The surface this nanobody covers on its target, a hemerythrin-like domain-containing protein, is mostly helical. One stretch sets acidic side chains beside a phenylalanine, while another contributes a pair of arginines.

The target's sequence is MTETPIDVVDELTADHRAALELLDEVIFSSDPQHRRDTVNTAIAEVVRHTVAEKVYLHPSMQSHLPDGDEAVQHDIAEHALLEQVMKDLGQVEVRDPEFHRLVEAMRKALREHAEHQEHHRFPHLREHVPAEELARLHAQVTHAKQAAPTRPHRDAPHAEPLHKTVDPGAGMVDRLRERLTARAHDDIDPEAIDQP

The starting nanobody's sequence is EVQLVESGGGLVQPGRSLTLSCAASGFSISDFSMTWYRQAPGKQRELVAFIGSVRIYYADSVKGRFTISRDNAKNSIYLQMNSLRPEDTALYYCAALSMTPPTPDDPDMYWGQGTQVTVSS

The two are predicted to dock like this:
């Protein structure tokens, strides 16, 4: 008896849980340094997640979903709103009362994104996208994430967490997005590097 | 009535072990991120360990010595504390934070009363 293989929907769902729980961890913490590092880790997790959706998932949505173009535009709009909250968080000191408000705003926005995807988008993908393609997308996203870890881990304890590979603060979200997008293009289409 | 009740604290010698329990009633912890805090006299409350459905975190001061676990069927979390040191002496609390959007009538966070752990020779 074979079980259905883990697919990209399962992986993206796990991303939602990991990022939301990092934000809960911030809410529980009173240590300013831990709050800042954990928020930055959560931002990196979310940017990595949204880049993975843009690079790997959206083309499959456009190819297979009856409403694929509209679905992609909706996701892009959600990503833009979430990115603005994350940019604002990068500019605010941990001790500023605004920091807590922005953490709560990010948590709310991410939860709403996750619930929409998990209850509507992801079931829709499983109805229309072949299981083989969902598994292939899982492999692609897993590969991309292994090259851009958000945390030190046992297999590479000296690896720099993603948020520490860029300057923090005002431009962190954009720098992370650009870095991850460029790396993803190298993985899919090496010849795209030479195009304007 | 919503409650978190800690138990298992006590007086132990350095190097020994204790297991703390936190039992929830009035709600299901499966929808919550859960944590253990501690507070020593004259100090600020400190996050000790966090557990969600996919993430676990430990403060550096306890990493490798403490293990948090969750049993949704028993509606409880636990803290296994090994190699206890005098600086671990504190009142230990559990707390729960809802993963669902808040409603006007539901608090975002629930707190326990605490259980005292004292590590002394």

Every structure and every change in binding described here is a computed prediction that no measurement has confirmed. Each round mutates the incumbent, the best design so far, and residues are numbered sequentially along each chain.

Will Y57→N with A95→M let the binder engage the target more strongly? No, the prediction is far less strongly. In CDR2, Y57 rests against the target's E25 and H34, while A95 in CDR3 only grazes its F28. The variant has no dependable modelled pose, so lost aromatic packing and crowding by methionine both remain possible causes.

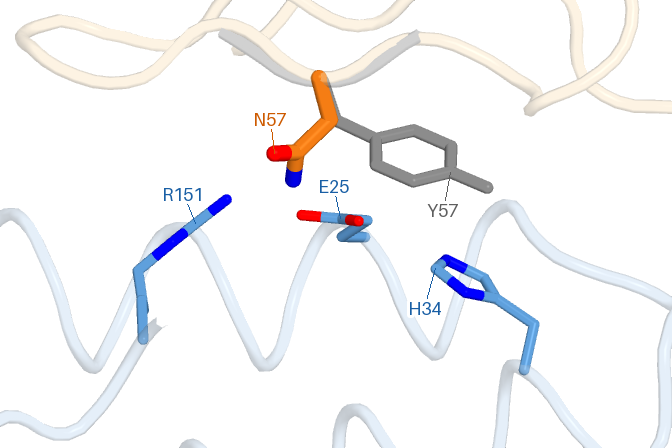
Y57→N is laid onto the earlier pose near target E25, H34 and R151, with the old side chain gray, the new one orange and the target's residues blue. Throughout, dashed lines are the polar contacts of just the one model drawn; a bond that most other predictions lack is treated as absent in the text.

Is there any binding benefit from A95→Y with M99→K? None: the pair is a large predicted liability. A95 brushes target F28, and M99 lightly touches target E21, D24, R107 and R111. With no reliable placement for the variant, these faint contacts leave the loss unexplained.

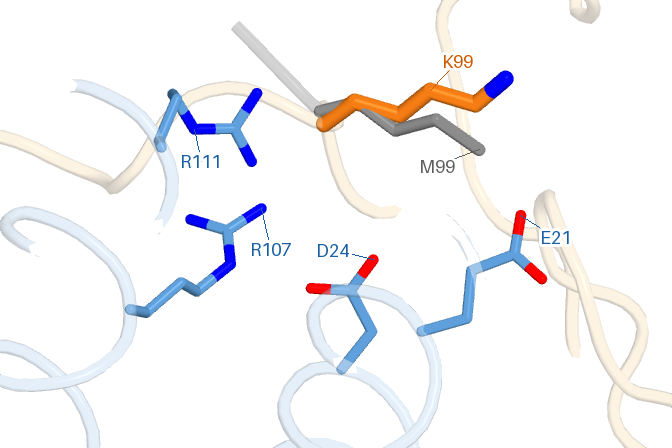
M99→K is overlaid on the earlier pose beside target E21, D24, R107 and R111.

Is the variant with G52→N and S98→Y worse at binding than the incumbent? Yes, it is predicted to be far worse. G52 just reaches target E21, and the backbone of S98 hydrogen-bonds to target R107. The new contacts are uncertain, though there may be little room for a side chain at 52.

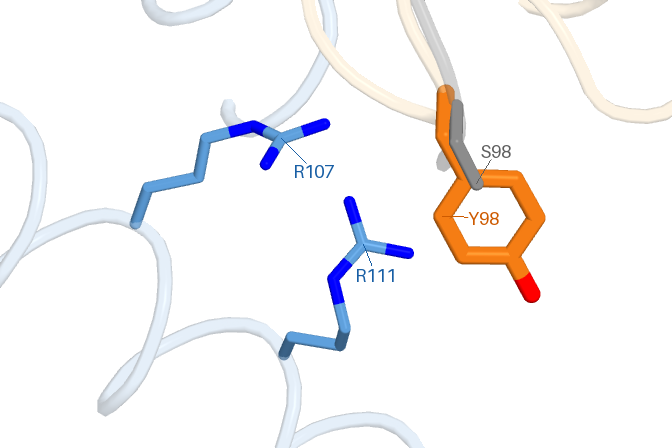
S98→Y is overlaid on the earlier pose near target R107 and R111.

How does binding shift, if at all, with T35→Y and T100→Q? Predicted binding shifts sharply downward. T35 in CDR1 sits against target F28, whereas T100 only skims target R111. The variant cannot be placed with confidence, and either mutation could be responsible.

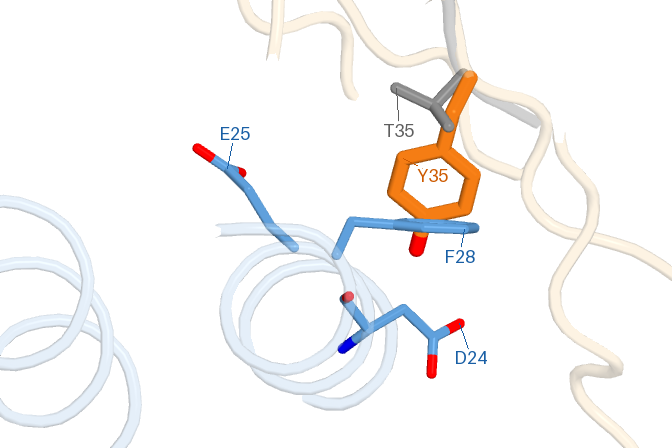
T35→Y is overlaid on the earlier pose beside target D24, E25 and F28.

Will T35→Y alone let the binder engage more strongly? No, far less strongly in the model, so this mutation is enough for a large loss. Again no clear pose emerges. Threonine's short side chain already reaches target F28, and a tyrosine ring probably cannot fit in the same space.

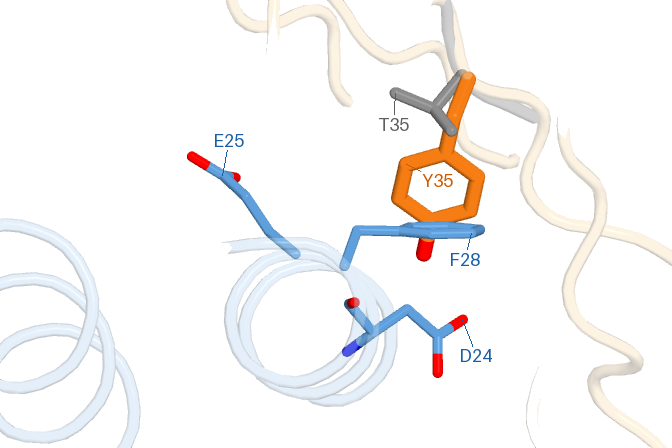
The lone T35→Y mutation is laid onto the earlier pose with target D24, E25 and F28.

Does F50→R bring any binding benefit? None: it is a severe predicted liability. The binder's F50 lies across target E21, D24, E25 and F28. Arginine might seem suited to those acids, yet the variant has no convincing pose, which suggests that the ring's flat packing surface matters more here than opposite charge.

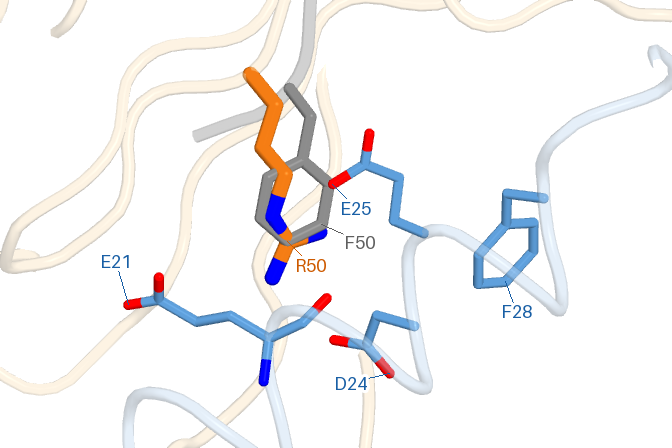
F50→R is shown with target E21, D24, E25 and F28.

Is the S53→D variant worse at binding than the incumbent? No, it is predicted to be better, and it becomes the incumbent. Serine hydrogen-bonds to target E21 through both backbone and side chain, while aspartate keeps only the backbone bond. These contacts do not explain the gain, especially with one acid now beside another.

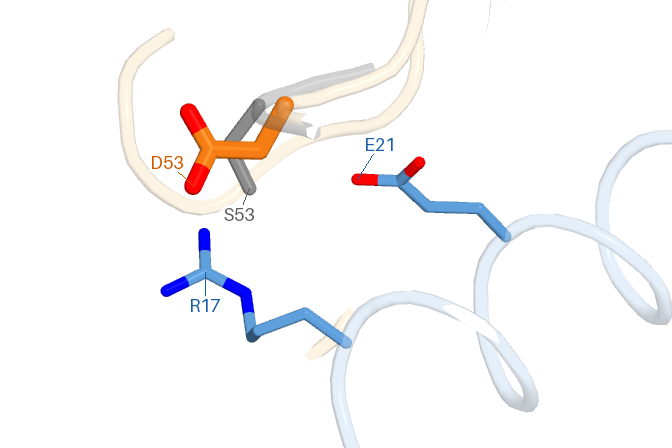
S53→D is shown with target R17 and E21.

Which way, if either, does binding move with S33→D and P101→Q? It is predicted to fall steeply. S33 touches and hydrogen-bonds to target D24, and P101 leans on target R111. The variant's pose is unresolved. Repulsion between the new aspartate and D24 is plausible, but so is a change in loop shape without proline.

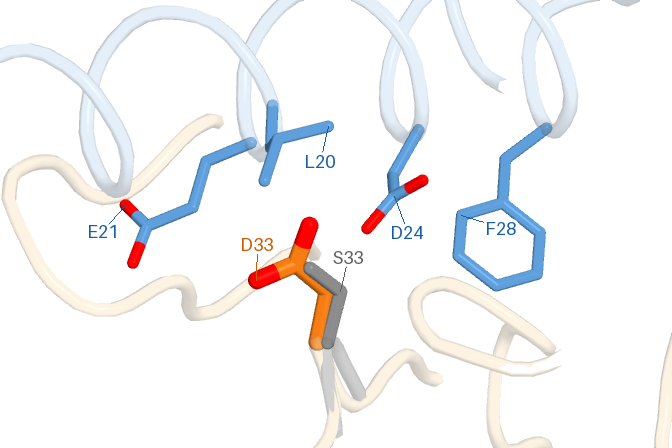
S33→D is overlaid on the earlier pose near target L20, E21, D24 and F28.

Will D53→H with R55→Y strengthen the binder's hold? No, the expected hold is much weaker. Both original residues bond to target E21 through their backbones. R55 also meets target L22 and forms a salt bridge with E25, despite lying near the target's like-charged R151. The variant has no trustworthy pose, and tyrosine's inability to form that bridge may contribute.

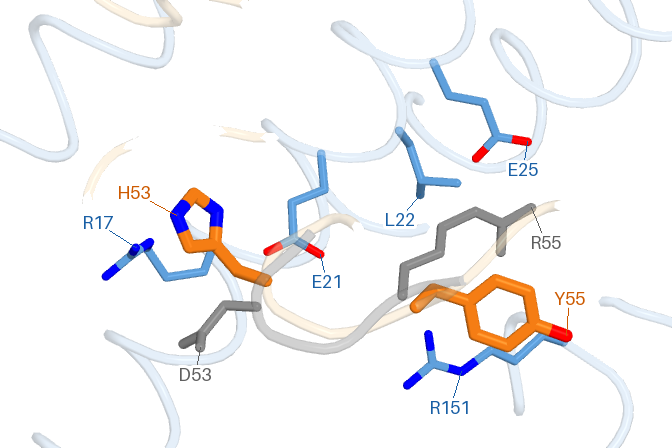
R55→Y and D53→H are overlaid on the earlier pose with target R17, E21, L22, E25 and R151.

Is anything gained in binding from L97→F? Nothing: it carries a heavy predicted cost. L97 nestles among target D24, I27, F28 and R107, whereas F97 meets target H74 in a shifted pose. The binder also loses Y37's hydrogen bond to the F28 backbone, F50's contact with F28 and V54's with A18. The ring seems not to fit where leucine does.

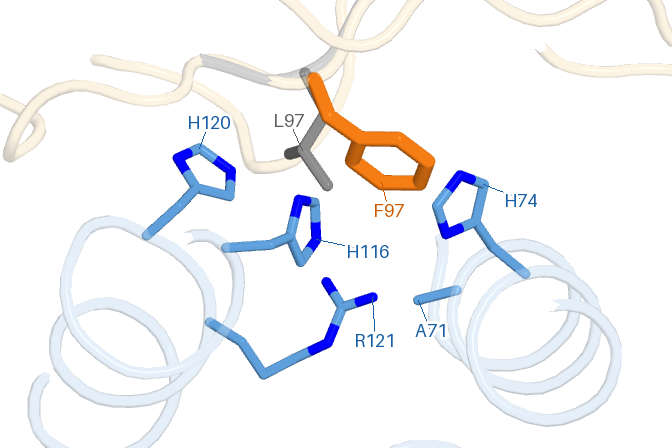
L97→F is shown with the old binder laid onto the new pose, near target A71, H74, H116, H120 and R121.

Does the variant with F50→R and L97→V bind worse than the incumbent? Yes, far worse by prediction, and without a settled pose. F50 and L97 both press against target D24 and F28. Since F50→R is damaging by itself in the starting design, this round says little about valine.

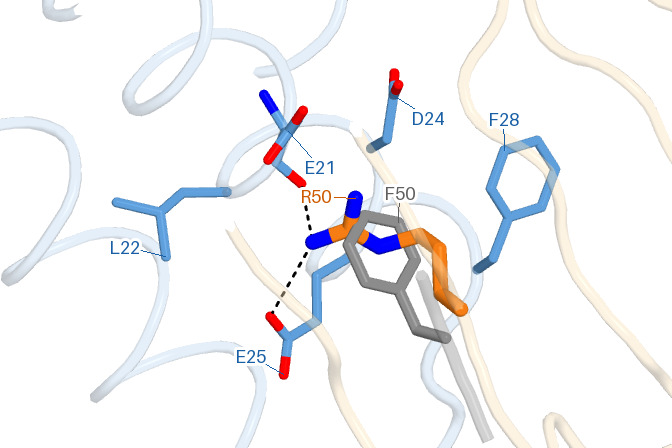
F50→R is shown with target E21, L22, D24, E25 and F28.

How does binding shift, if at all, with D53→T and M99→Q? It shifts upward in the prediction, and both mutations are carried forward. T53 keeps the backbone bond to target E21 and adds one from its hydroxyl. M99, whose backbone bonds to target R111 in the incumbent, gives way to a glutamine that bonds to E21, while P101 loses its contact with R111. Neutral donors suit a carboxylate, which may explain the gain, though neither mutation can be credited alone.

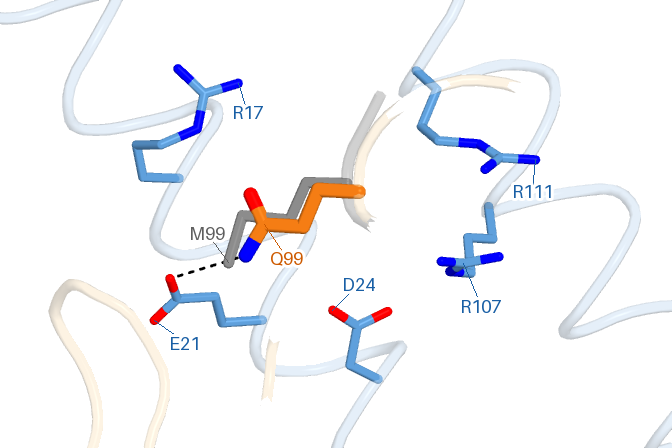
M99→Q is shown with target R17, E21, D24, R107 and R111.

Will F50→Y with T53→N let the binder engage more strongly? No, modelled binding is far weaker. Y50 still lies against target D24, E25 and F28, but trades packing against E21 for a hydrogen bond to its backbone. N53 lacks threonine's side-chain bond to E21, and P101 gains contact with target E115. A poorer fit around E21 could come from either mutation.

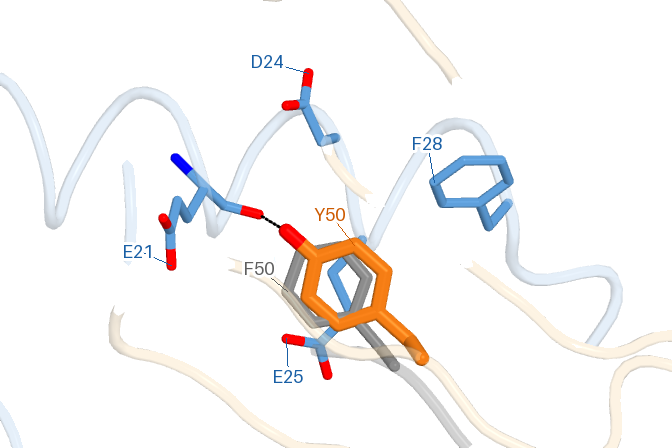
F50→Y is shown with target E21, D24, E25 and F28.

Is there any binding benefit from T53→W? None: it is a major predicted liability. Tryptophan keeps only the backbone bond to target E21. The binder's V54 loses target R17, R55 moves its packing from E21 to E25, and P101 reaches E115. Aspartate is tolerated without a side-chain bond, so bulk disturbing CDR2 is the likelier cause.

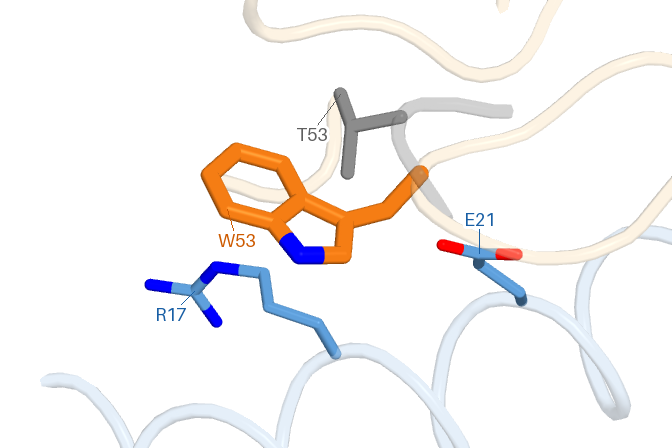
T53→W is shown with target R17 and E21.

Is L97→F, made in the present incumbent, worse for binding? Yes, it is predicted to be far worse. Leucine's contacts with target D24, I27, F28 and R107 give way to an uncertain pose. The same outcome in two backgrounds supports the idea that shape matters here as well as hydrophobicity.

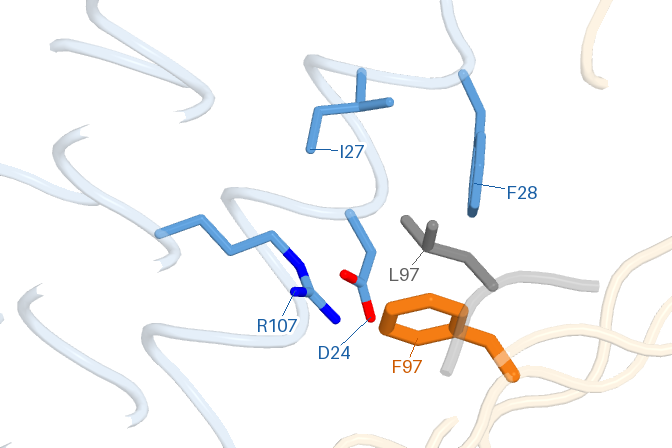
L97→F is shown with target D24, I27, F28 and R107.

What happens to binding with T103→G and D108→Q? It is predicted to rise, and this variant becomes the incumbent. D108 forms a salt bridge with target R107 but sits near the target's acidic E104. Q108 hydrogen-bonds to R107 without that charge conflict, and P101 regains target R111. Relief of repulsion may help, although position 103, with no lasting target contact before or after, could act through loop shape.

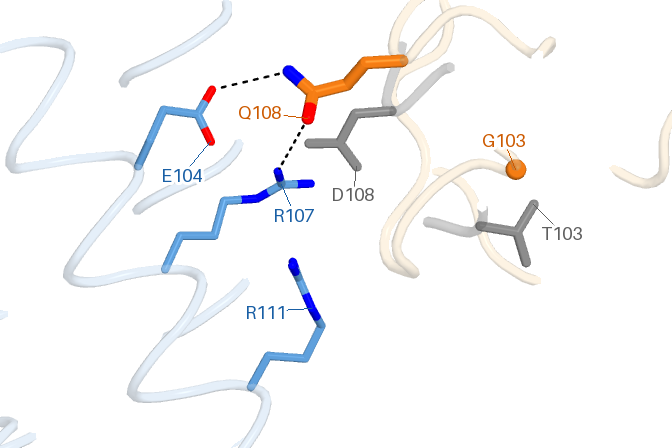
D108→Q and T103→G are shown with target E104, R107 and R111.

Will S98→Y by itself let the binder engage more strongly? No, less strongly, according to the prediction. The backbone bond from 98 to target R107 survives, but the binder's Q108 loses its bond to that arginine. The ring adds no contact and may unsettle the loop.

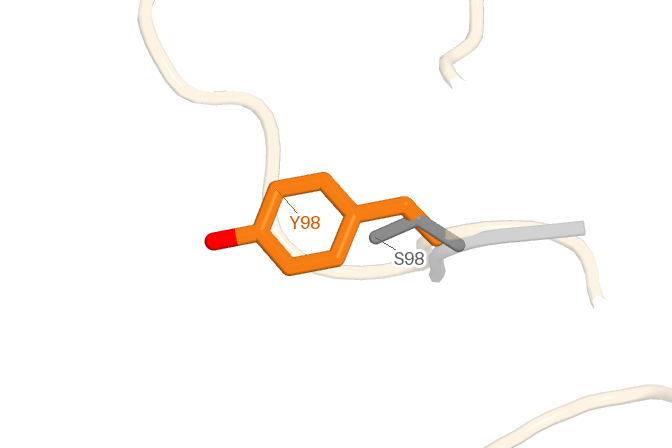
S98→Y is shown with no target residue close enough to be drawn.

Does binding benefit from G52→S with S98→R? No, the pair is a large predicted liability. G52's light touch on target E21 and S98's backbone bond to target R107 give way to a doubtful pose. Serine may crowd CDR2, or the new arginine may be repelled by R107.

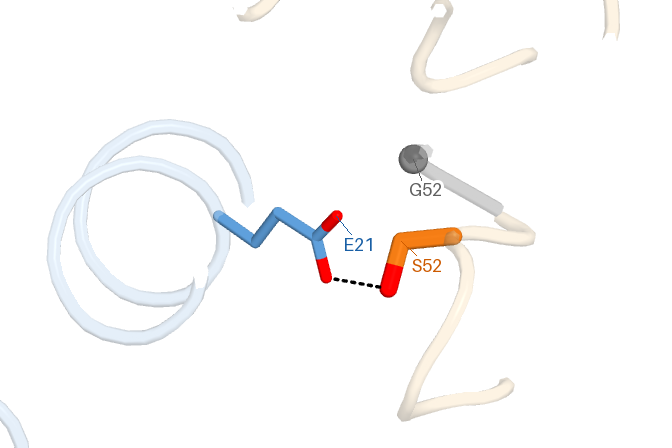
G52→S is shown with target E21.

The best design overall carries S53→T, M99→Q, T103→G and D108→Q. It has a confidently modelled interface and is predicted to bind far better than the start.

Its sequence is EVQLVESGGGLVQPGRSLTLSCAASGFSISDFSMTWYRQAPGKQRELVAFIGTVRIYYADSVKGRFTISRDNAKNSIYLQMNSLRPEDTALYYCAALSQTPPGPDDPQMYWGQGTQVTVSS

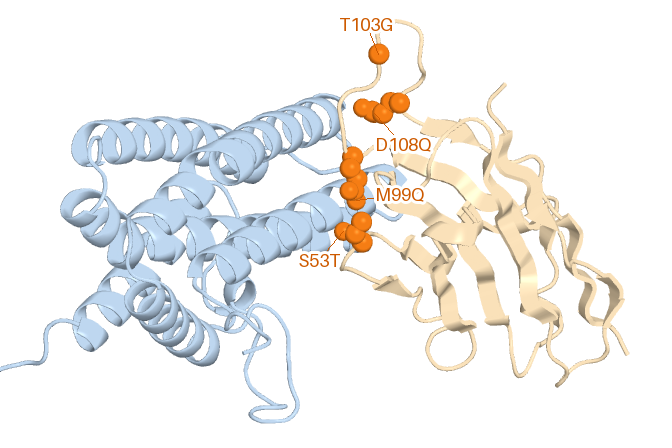
The final complex shows the target in pale blue and the binder in pale orange, with side chains that differ from the start as orange spheres.

The predictions favor a binder that surrounds the target's F28 with close-fitting side chains, here T35, Y37, L47, F50, L97 and M109. Against the acidic stretch, they favor neutral hydrogen-bond donors, S33 for target D24 and T53 and Q99 for E21, with the backbone of binder residues 53 to 55 also holding E21. Nearby, R55 pairs with target E25 and Y57 lies against E25 and H34. At the target's arginines, the favored design offers the S98 backbone and a neutral Q108 to R107, and P101 to R111.

They disfavor aromatic replacements at binder positions 35, 53, 97 and, less severely, 98, as well as arginine at 50. Keeping G52 and A95 small and position 33 uncharged also looks prudent, although that evidence comes only from paired mutations.